# Substitutions in a Minibinder Against an Archaeal PUA Domain Protein

The target was a PUA domain-containing protein from Candidatus Bathyarchaeota, and the sequence used may represent only one domain of it. The binder was a helical miniprotein of 87 residues.

Target sequence: MIMKDLQKIRAVADYQFGKNTGTKMFPDTVRIVFSKNTGKIRHIFLEDQLLATMRPTTGLFVLTIAGAQRLTHEVIPLRLWVKLVDYAEPFVAKGRSAFAKHVIDADENIRPKDEVVILDSENNVLAVGKALLSGTEMKAFTRGIAVRVRRGVTEKS

Starting binder sequence: GEPLWRKLISESEIRRLRKIAERVLAPYGPQLRKAIRENPDLSDGKAIAKFIDENEDLFVPYLEEVEEIGEADEDALIDMIVEILRE

Computed backbone of the complex, before any changes:
């Protein structure tokens, strides 16, 4: 693994997920996988678990469940989180998108298209996905989808 | 060997990826075949990647759709396109 590439993924994580995130998320022992067709950074593994994939369109990360779990465990303060009412949790954990009416709290710094982590009341990861509303909109709206879920924690691949 | 992305996404996600590749090939199939022919020193995937890089605006919407399919990525889309072209 080349130090320049490790510094790059850490810098992107700091930008995307907050100050000092990169070193916490991506220790020296990560394995960086590059695109066979373009040579650009694509996947970041830790101990054979895929944590994150870098999007070619934005140069930003999307997270796996494992990546989100590491982020919520290692990074304080956590950013880009969404919390749901308890009765919606099982559906979102299975991969269904989260409706705004079920959001009880959210990081107000969320902007549309951000990668977000959906949490239960005990801060366990339920899902990862793309925000369709800002953090303030999620808390205020009673209609529509707040987060388009890409993967739920109980979802099988 | 099997490409990494096939290990990262499910059969239903592979079917979604194929539909996106088919939608790319409808308007751009002739140009992608031409790109392969004009770059005989590159693998088919690298020739397609080069064409996509040179025409980013045309492909961003498709790449955004692929990025919504679990851990799928640009290589997954390119590999699927190559697979279809060889059928």
């Amino acid at each position: 693994m080349i130090m320049k590439d490790l510094q790059k993924i850490r810098a992107v994580a700091d930008y995307q997920f907050g100050k000092n995130t990169g070193t916490k998320m991506f220790p020296d022992t990560v394995r960086i996988v590059f695109s066979k067709n373009t040579g650009k950074i694509r996947h970041i593994f830790l101990e054979d678990q895929l944590l994150a994939t870098m999007r070619p369109t934005t140069g930003l990360f999307v997270l796996t469940i494992a990546g989100a779990q590491r982020l919520t465990h290692e990074v304080i303060p956590l950013r880009l989180w969404v919390k749901l009412v308890d009765y919606a949790e099982p559906f979102v954990a299975k991969g269904r998108s989260a409706f705004a009416k079920h959001v009880i709290d959210a990081d107000e710094n969320i902007r549309p298209k951000d990668e977000v982590v959906i949490l239960d009341s005990e801060n366990n990861v339920l899902a990862v996905g793309k925000a369709l509303l800002s953090g303030t909109e999620m808390k205020a709206f009673t209609r529509g989808i707040a987060v388009r879920v890409r993967r739920g924690v109980t979802e099988k691949s | 060997g099997e490409p990494l992305w096939r290990k990262l996404i499910s059969e239903s996600e592979i079917r979604r990826l194929r539909k996106i590749a088919e939608r790319v090939l409808a308007p751009y199939g002739p140009q992608l075949r031409k790109a392969i022919r004009e770059n005989p020193d590159l693998s088919d995937g690298k020739a397609i990647a080069k064409f996509i890089d040179e025409n980013e605006d045309l492909f961003v919407p498709y790449l955004e759709e692929v990025e919504e399919i679990g851990e799928a990525d640009e290589d997954a889309l390119i590999d699927m396109i190559v697979e279809i072209l060889r059928e």

The site on the target spanned strands carrying R42, H43, L50, T53 and R55, a loop running from S35 to K40, and another containing P56 and T57. Target K130, R150 and R151 also lay within the binder's reach.

All structures and outcomes here were computed, and none was measured in a laboratory. Each candidate was made from the best design so far, called the baseline, and compared with it.

## Helix 4, the loop at position 71 and helix 6

Where K46->A and D53->E were made in helix 4, the binder's predicted affinity was preserved. Alanine gave up most of the lysine's packing against target N37, while the longer glutamate reached target K40 to form a salt bridge. Binder D79 also gained a hydrogen bond to target N37. Gains and losses may have cancelled, and the starting design remained the baseline.

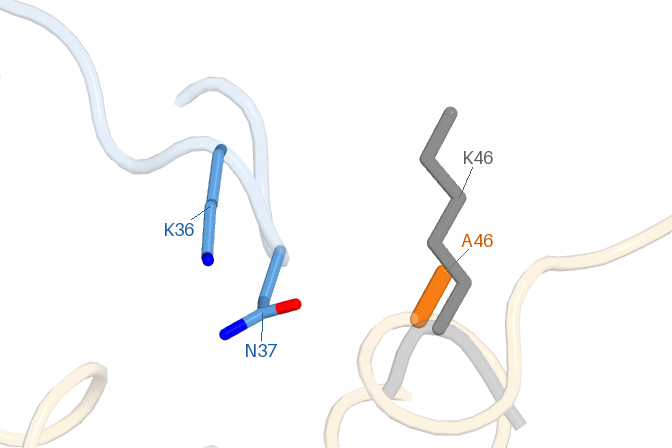
K46->A beside target K36 and N37, with the old side chain in gray, the new one in orange and target residues in blue. In every panel, a dashed line is a polar contact in that particular model; the discussion ignores those that don't recur across predictions.

The predicted effect of the loop substitution E71->I on binding was a large improvement. Glutamate had rested against target L50 and T64 and paired with target R151, whereas isoleucine made no persistent contact. Nearby, binder D73 gained packing against target H43, and binder E74 gained hydrogen bonds to target S35 and T38. Holding a charge beside a leucine may have cost more than the salt bridge repaid. This candidate became the baseline.

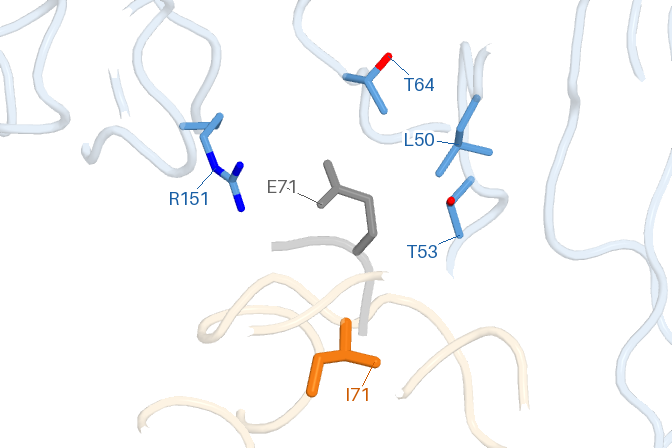
E71->I with target L50, T53, T64 and R151.

When E74->K was tried in helix 6, modelled binding dropped sharply. Glutamate had formed a salt bridge with target R42 and hydrogen bonds with target S35 and T38. With lysine, the binder could not be placed reliably, plausibly because a positive charge now faced the arginine. The substitution was set aside.

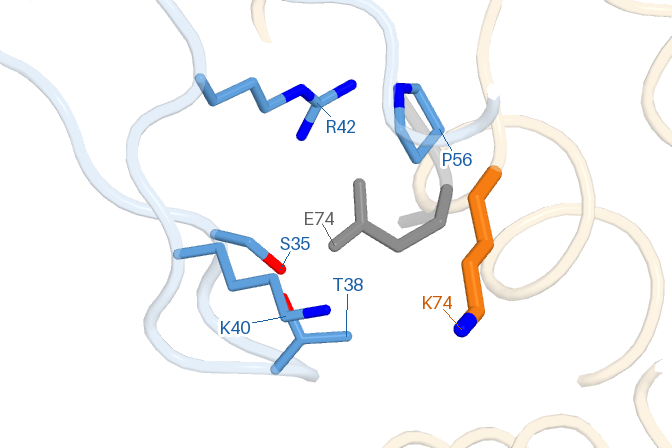
E74->K with target S35, T38, K40, R42 and P56.

The helix 6 pair E74->R and D75->H amounted to a large predicted setback and was not kept. Besides reversing the charge opposite target R42, it removed an aspartate that had hydrogen-bonded to target S35 and N37 and to the backbone of that loop. No dependable bound arrangement emerged. Since charge reversal at binder position 74 had been damaging alone, the histidine's share was unknown.

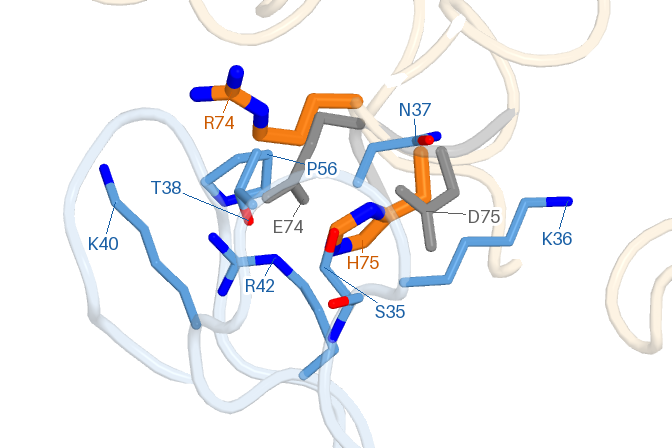
E74->R and D75->H laid onto the baseline's pose, near target S35, K36, N37 and R42.

## Helix 5 and the target surface around T57

The substitutions L63->Q and E67->M were made in helix 5, and the computed outcome was a decline in binding. Binder position 63 only grazed target T57 with either side chain. Methionine preserved the packing along target R55, P56 and T57, but could not reproduce glutamate's salt bridge to the arginine or its hydrogen bonds to the threonine's side chain and backbone. That polar loss was the likelier cause, and the baseline stood.

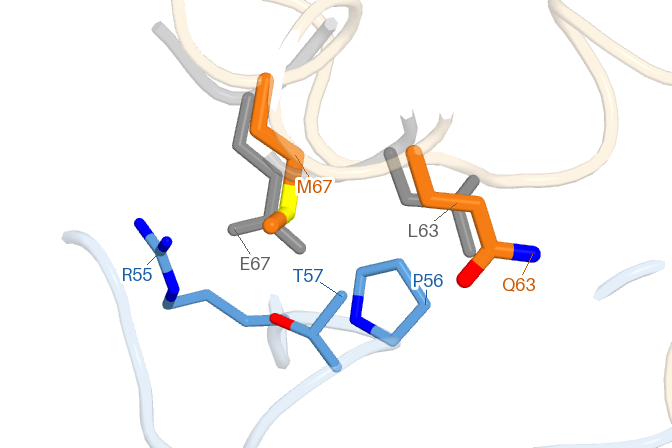
E67->M and L63->Q with target R55, P56 and T57.

What E67->W did to predicted binding was weaken it greatly. Tryptophan lay against target M54, R55, P56 and V62, but the salt bridge and hydrogen bonds again disappeared, and binder K46 lost its packing on target N37. This single substitution suggested that a broad hydrophobic surface could not replace the carboxylate. Glutamate was retained.

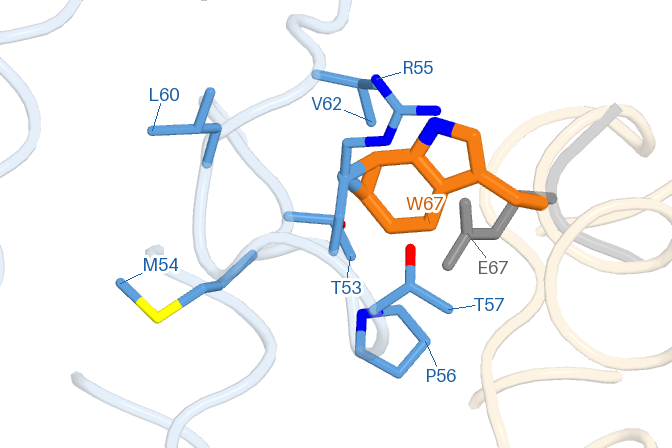
E67->W with target M54, R55, P56, T57 and V62.

## Contacts around target H43, S35 and P56

Where L8->W in helix 1, D73->Y in the loop and D75->E in helix 6 were combined, expected affinity fell steeply. Tryptophan added target F45 to the existing contact with target L50, and tyrosine kept aspartate's contacts with target R42 and H43. The longer acid at position 75 still bonded to target S35 but lost target N37. Binder E74 and D79 also lost hydrogen bonds to that loop, and binder L4 came away from target H43. A disturbed loop network was a plausible cause, although no substitution was isolated. None was kept.

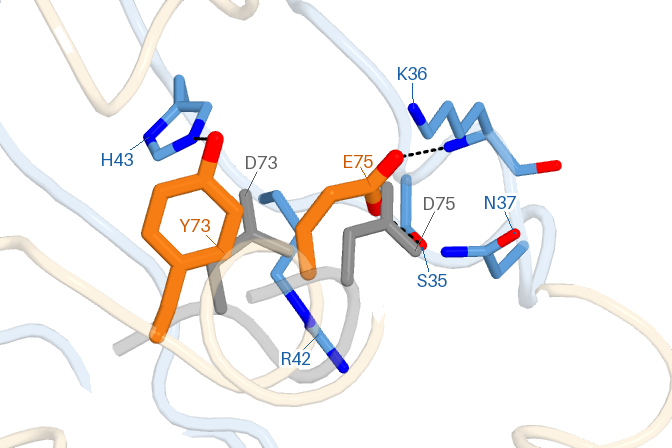
D75->E and D73->Y with target S35, K36, N37, R42 and H43.

Judged against the baseline, the effect of L63->H and E64->D in helix 5 was a large reduction in predicted binding. Histidine settled against target P56 and T57, where leucine had made only glancing contact, while the shortened acid scarcely reached the threonine. The unchanged binder E67 lost its packing on target P56 and its hydrogen bonds to target T57, so the pair may have acted by displacing it. Both were discarded.

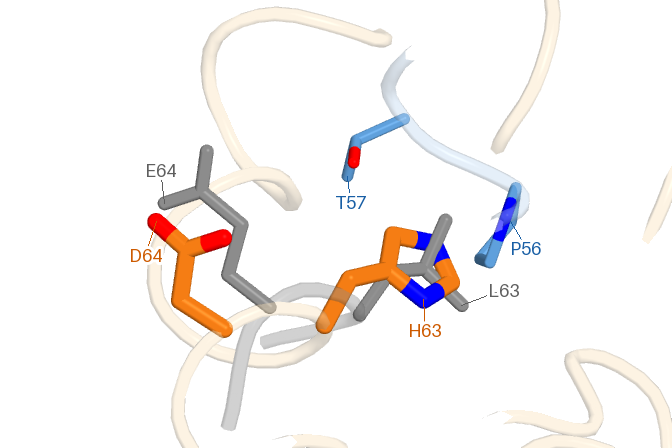
L63->H and E64->D with target P56 and T57.

When S10->T in a loop was tried with E74->D in helix 6, modelled binding rose. Threonine brushed target S157, where serine had had no stable partner. Aspartate kept the salt bridge to target R42 and the packing on target P56, but gave up the hydrogen bonds to target S35 and T38. Binder L4 also lost contact with target H43. The charge at position 74 thus seemed more important than those hydrogen bonds, although the contacts did not explain the gain. Both substitutions entered the baseline.

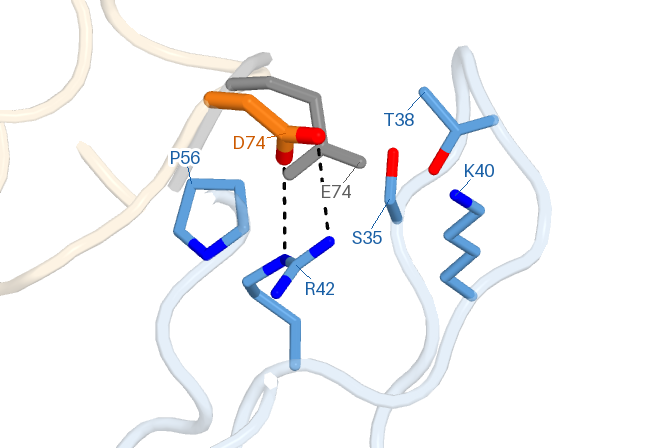
E74->D with target S35, T38, K40, R42 and P56.

## Helices 1, 2 and 4 and a connecting loop

The helix 2 substitution L17->V amounted to a neutral change in predicted binding. Neither leucine nor the smaller valine consistently touched the target. Binder D73 lost its packing against target R42 without evident cost, and the baseline was unchanged.

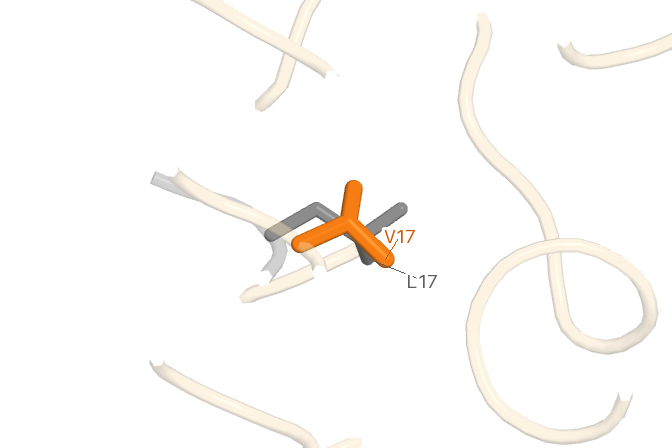
L17->V, with no target residue close enough to be drawn.

The loop substitution S43->D was made next, and the computed outcome was essentially no change in binding. Neither side chain engaged the target, so the added charge presumably had no partner within reach. Serine stayed in the baseline.

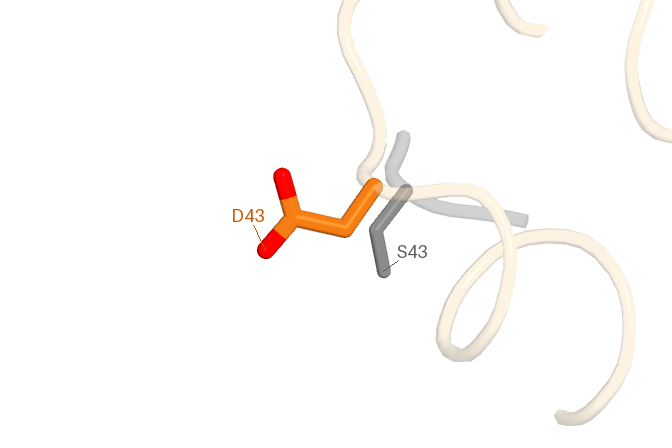
S43->D, with no target residue near enough to appear.

What L8->R in helix 1 did together with K46->L and A49->K in helix 4 was weaken predicted binding severely. Binder L8 had rested on target L50, and binder K46 and A49 on target N37. The candidate had no reliable docked position and was dropped. A charge at a hydrophobic contact, or a long side chain in alanine's place, could have been responsible, but the effects could not be separated.

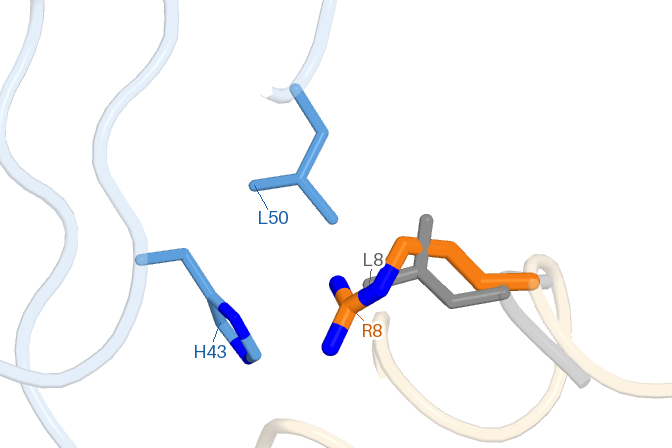
L8->R laid onto the baseline's pose, near target H43 and L50.

## The loop before helix 6 and contacts at target N37

Where the loop substitution G70->D was made, predicted affinity declined. Glycine had hardly reached target R150 and R151, whereas aspartate formed salt bridges with both. Binder L4 gained packing on target V33 and H43, and binder I71 on target L50, but binder A72 lost its hold on target T53 and R55. Glycine permits backbone angles that other residues disfavor, so replacing it may have distorted the loop. It was retained.

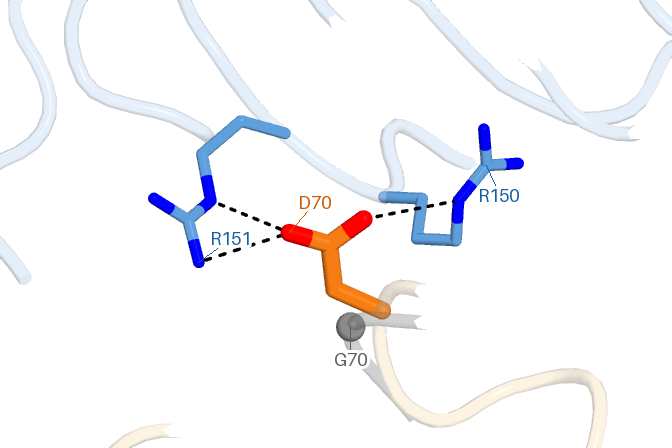
G70->D with target R150 and R151.

The combined effect of E68->Y in helix 5, A72->D in the loop and D74->W in helix 6 was a large reduction in computed binding. In the baseline, binder E68 had paired with target K130 and binder D74 with target R42, while binder A72 fitted against target T53 and R55. No trustworthy complex was predicted for the candidate. Lost charge pairing and crowding were both possible causes, and the baseline stood.

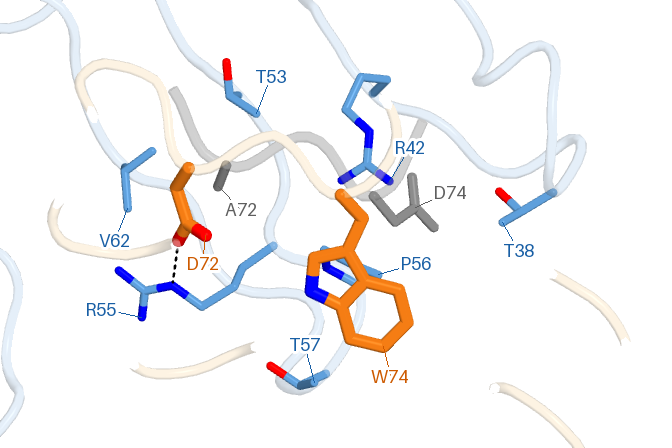
A72->D and D74->W with target R42, T53, R55 and P56.

The pair P3->K, in the N-terminal loop, and A49->G, in helix 4, was a predicted setback and was not adopted. Position 3 only skimmed target K36 in either form, while glycine lost most of alanine's packing on target N37. Elsewhere, binder E56 and E68 gained salt bridges to target K40 and R148, respectively, but binder E13 lost its pairing with target R151 and binder L63 its packing on target T57. Glycine's tendency to destabilize helices may have contributed, as may the loss of a rigid proline.

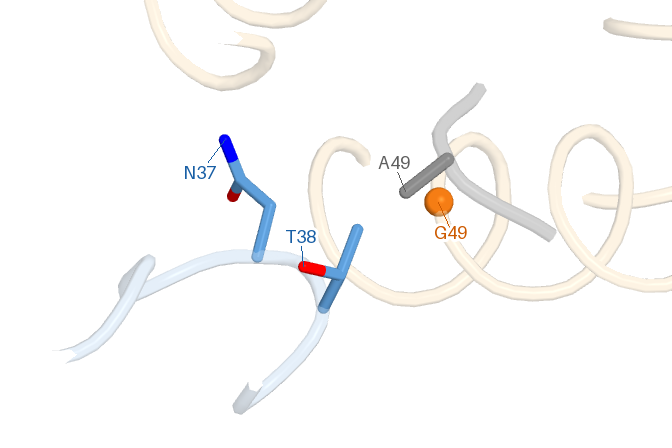
A49->G with target N37 and T38.

When the loop substitutions I9->L and I71->Q were tried with M80->N in helix 6, modelled binding rose. Binder positions 9 and 80 had no lasting target contact before or after. At position 71, isoleucine had only brushed the surface, whereas glutamine packed against target L50 and T64 and hydrogen-bonded to target T53 and the backbone of target L63. The backbone of binder G70 gained a hydrogen bond to target R150, and binder L4 regained target H43, although binder A72 left target T53 and R55. Glutamine, which has glutamate's reach without its charge, was the likeliest contributor but was not tested alone. All three substitutions were carried forward.

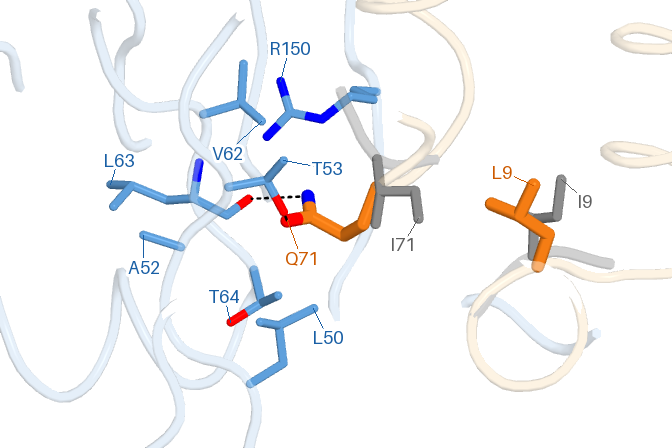
I71->Q and I9->L with target L50, T53, L63, T64 and R150.

## The interface as a whole

That candidate was the best of the series, with a confidently modelled interface and predicted binding far better than that of the starting design. It differed from the start by I9->L, S10->T, E71->Q, E74->D and M80->N.

Final binder sequence: GEPLWRKLLTESEIRRLRKIAERVLAPYGPQLRKAIRENPDLSDGKAIAKFIDENEDLFVPYLEEVEEIGQADDDALIDNIVEILRE

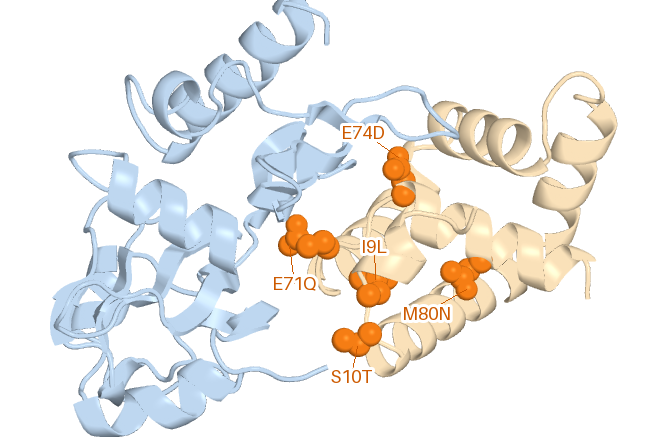
The whole final complex, with the target in pale blue, the binder in pale orange and side chains that differ from the start as orange spheres.

The predictions favored acidic side chains at particular binder positions: glutamate at 67, facing target R55 and T57, and an acid at 74, facing target R42. With less direct support, they favored aspartate at 75, bonded into the target loop from S35 to N37. At binder position 71 they preferred an uncharged side chain, and the best design used glutamine to combine packing with hydrogen bonding. Around this center, binder L4 and L8 covered target H43, F45 and L50, binder A49 fitted against target N37, and binder E68, D73 and D79 made polar contacts with target K130, H43 and K36, respectively.

The predictions disfavored a positive charge at binder position 74, hydrophobic replacements at 67, neighboring substitutions that broke the hydrogen bonds to target T57, and an acid at 70 or 71. Although the site was rich in basic residues, an additional salt bridge did not by itself improve predicted binding, and at binder position 70 glycine was preferred to an aspartate that paired with the target's arginines.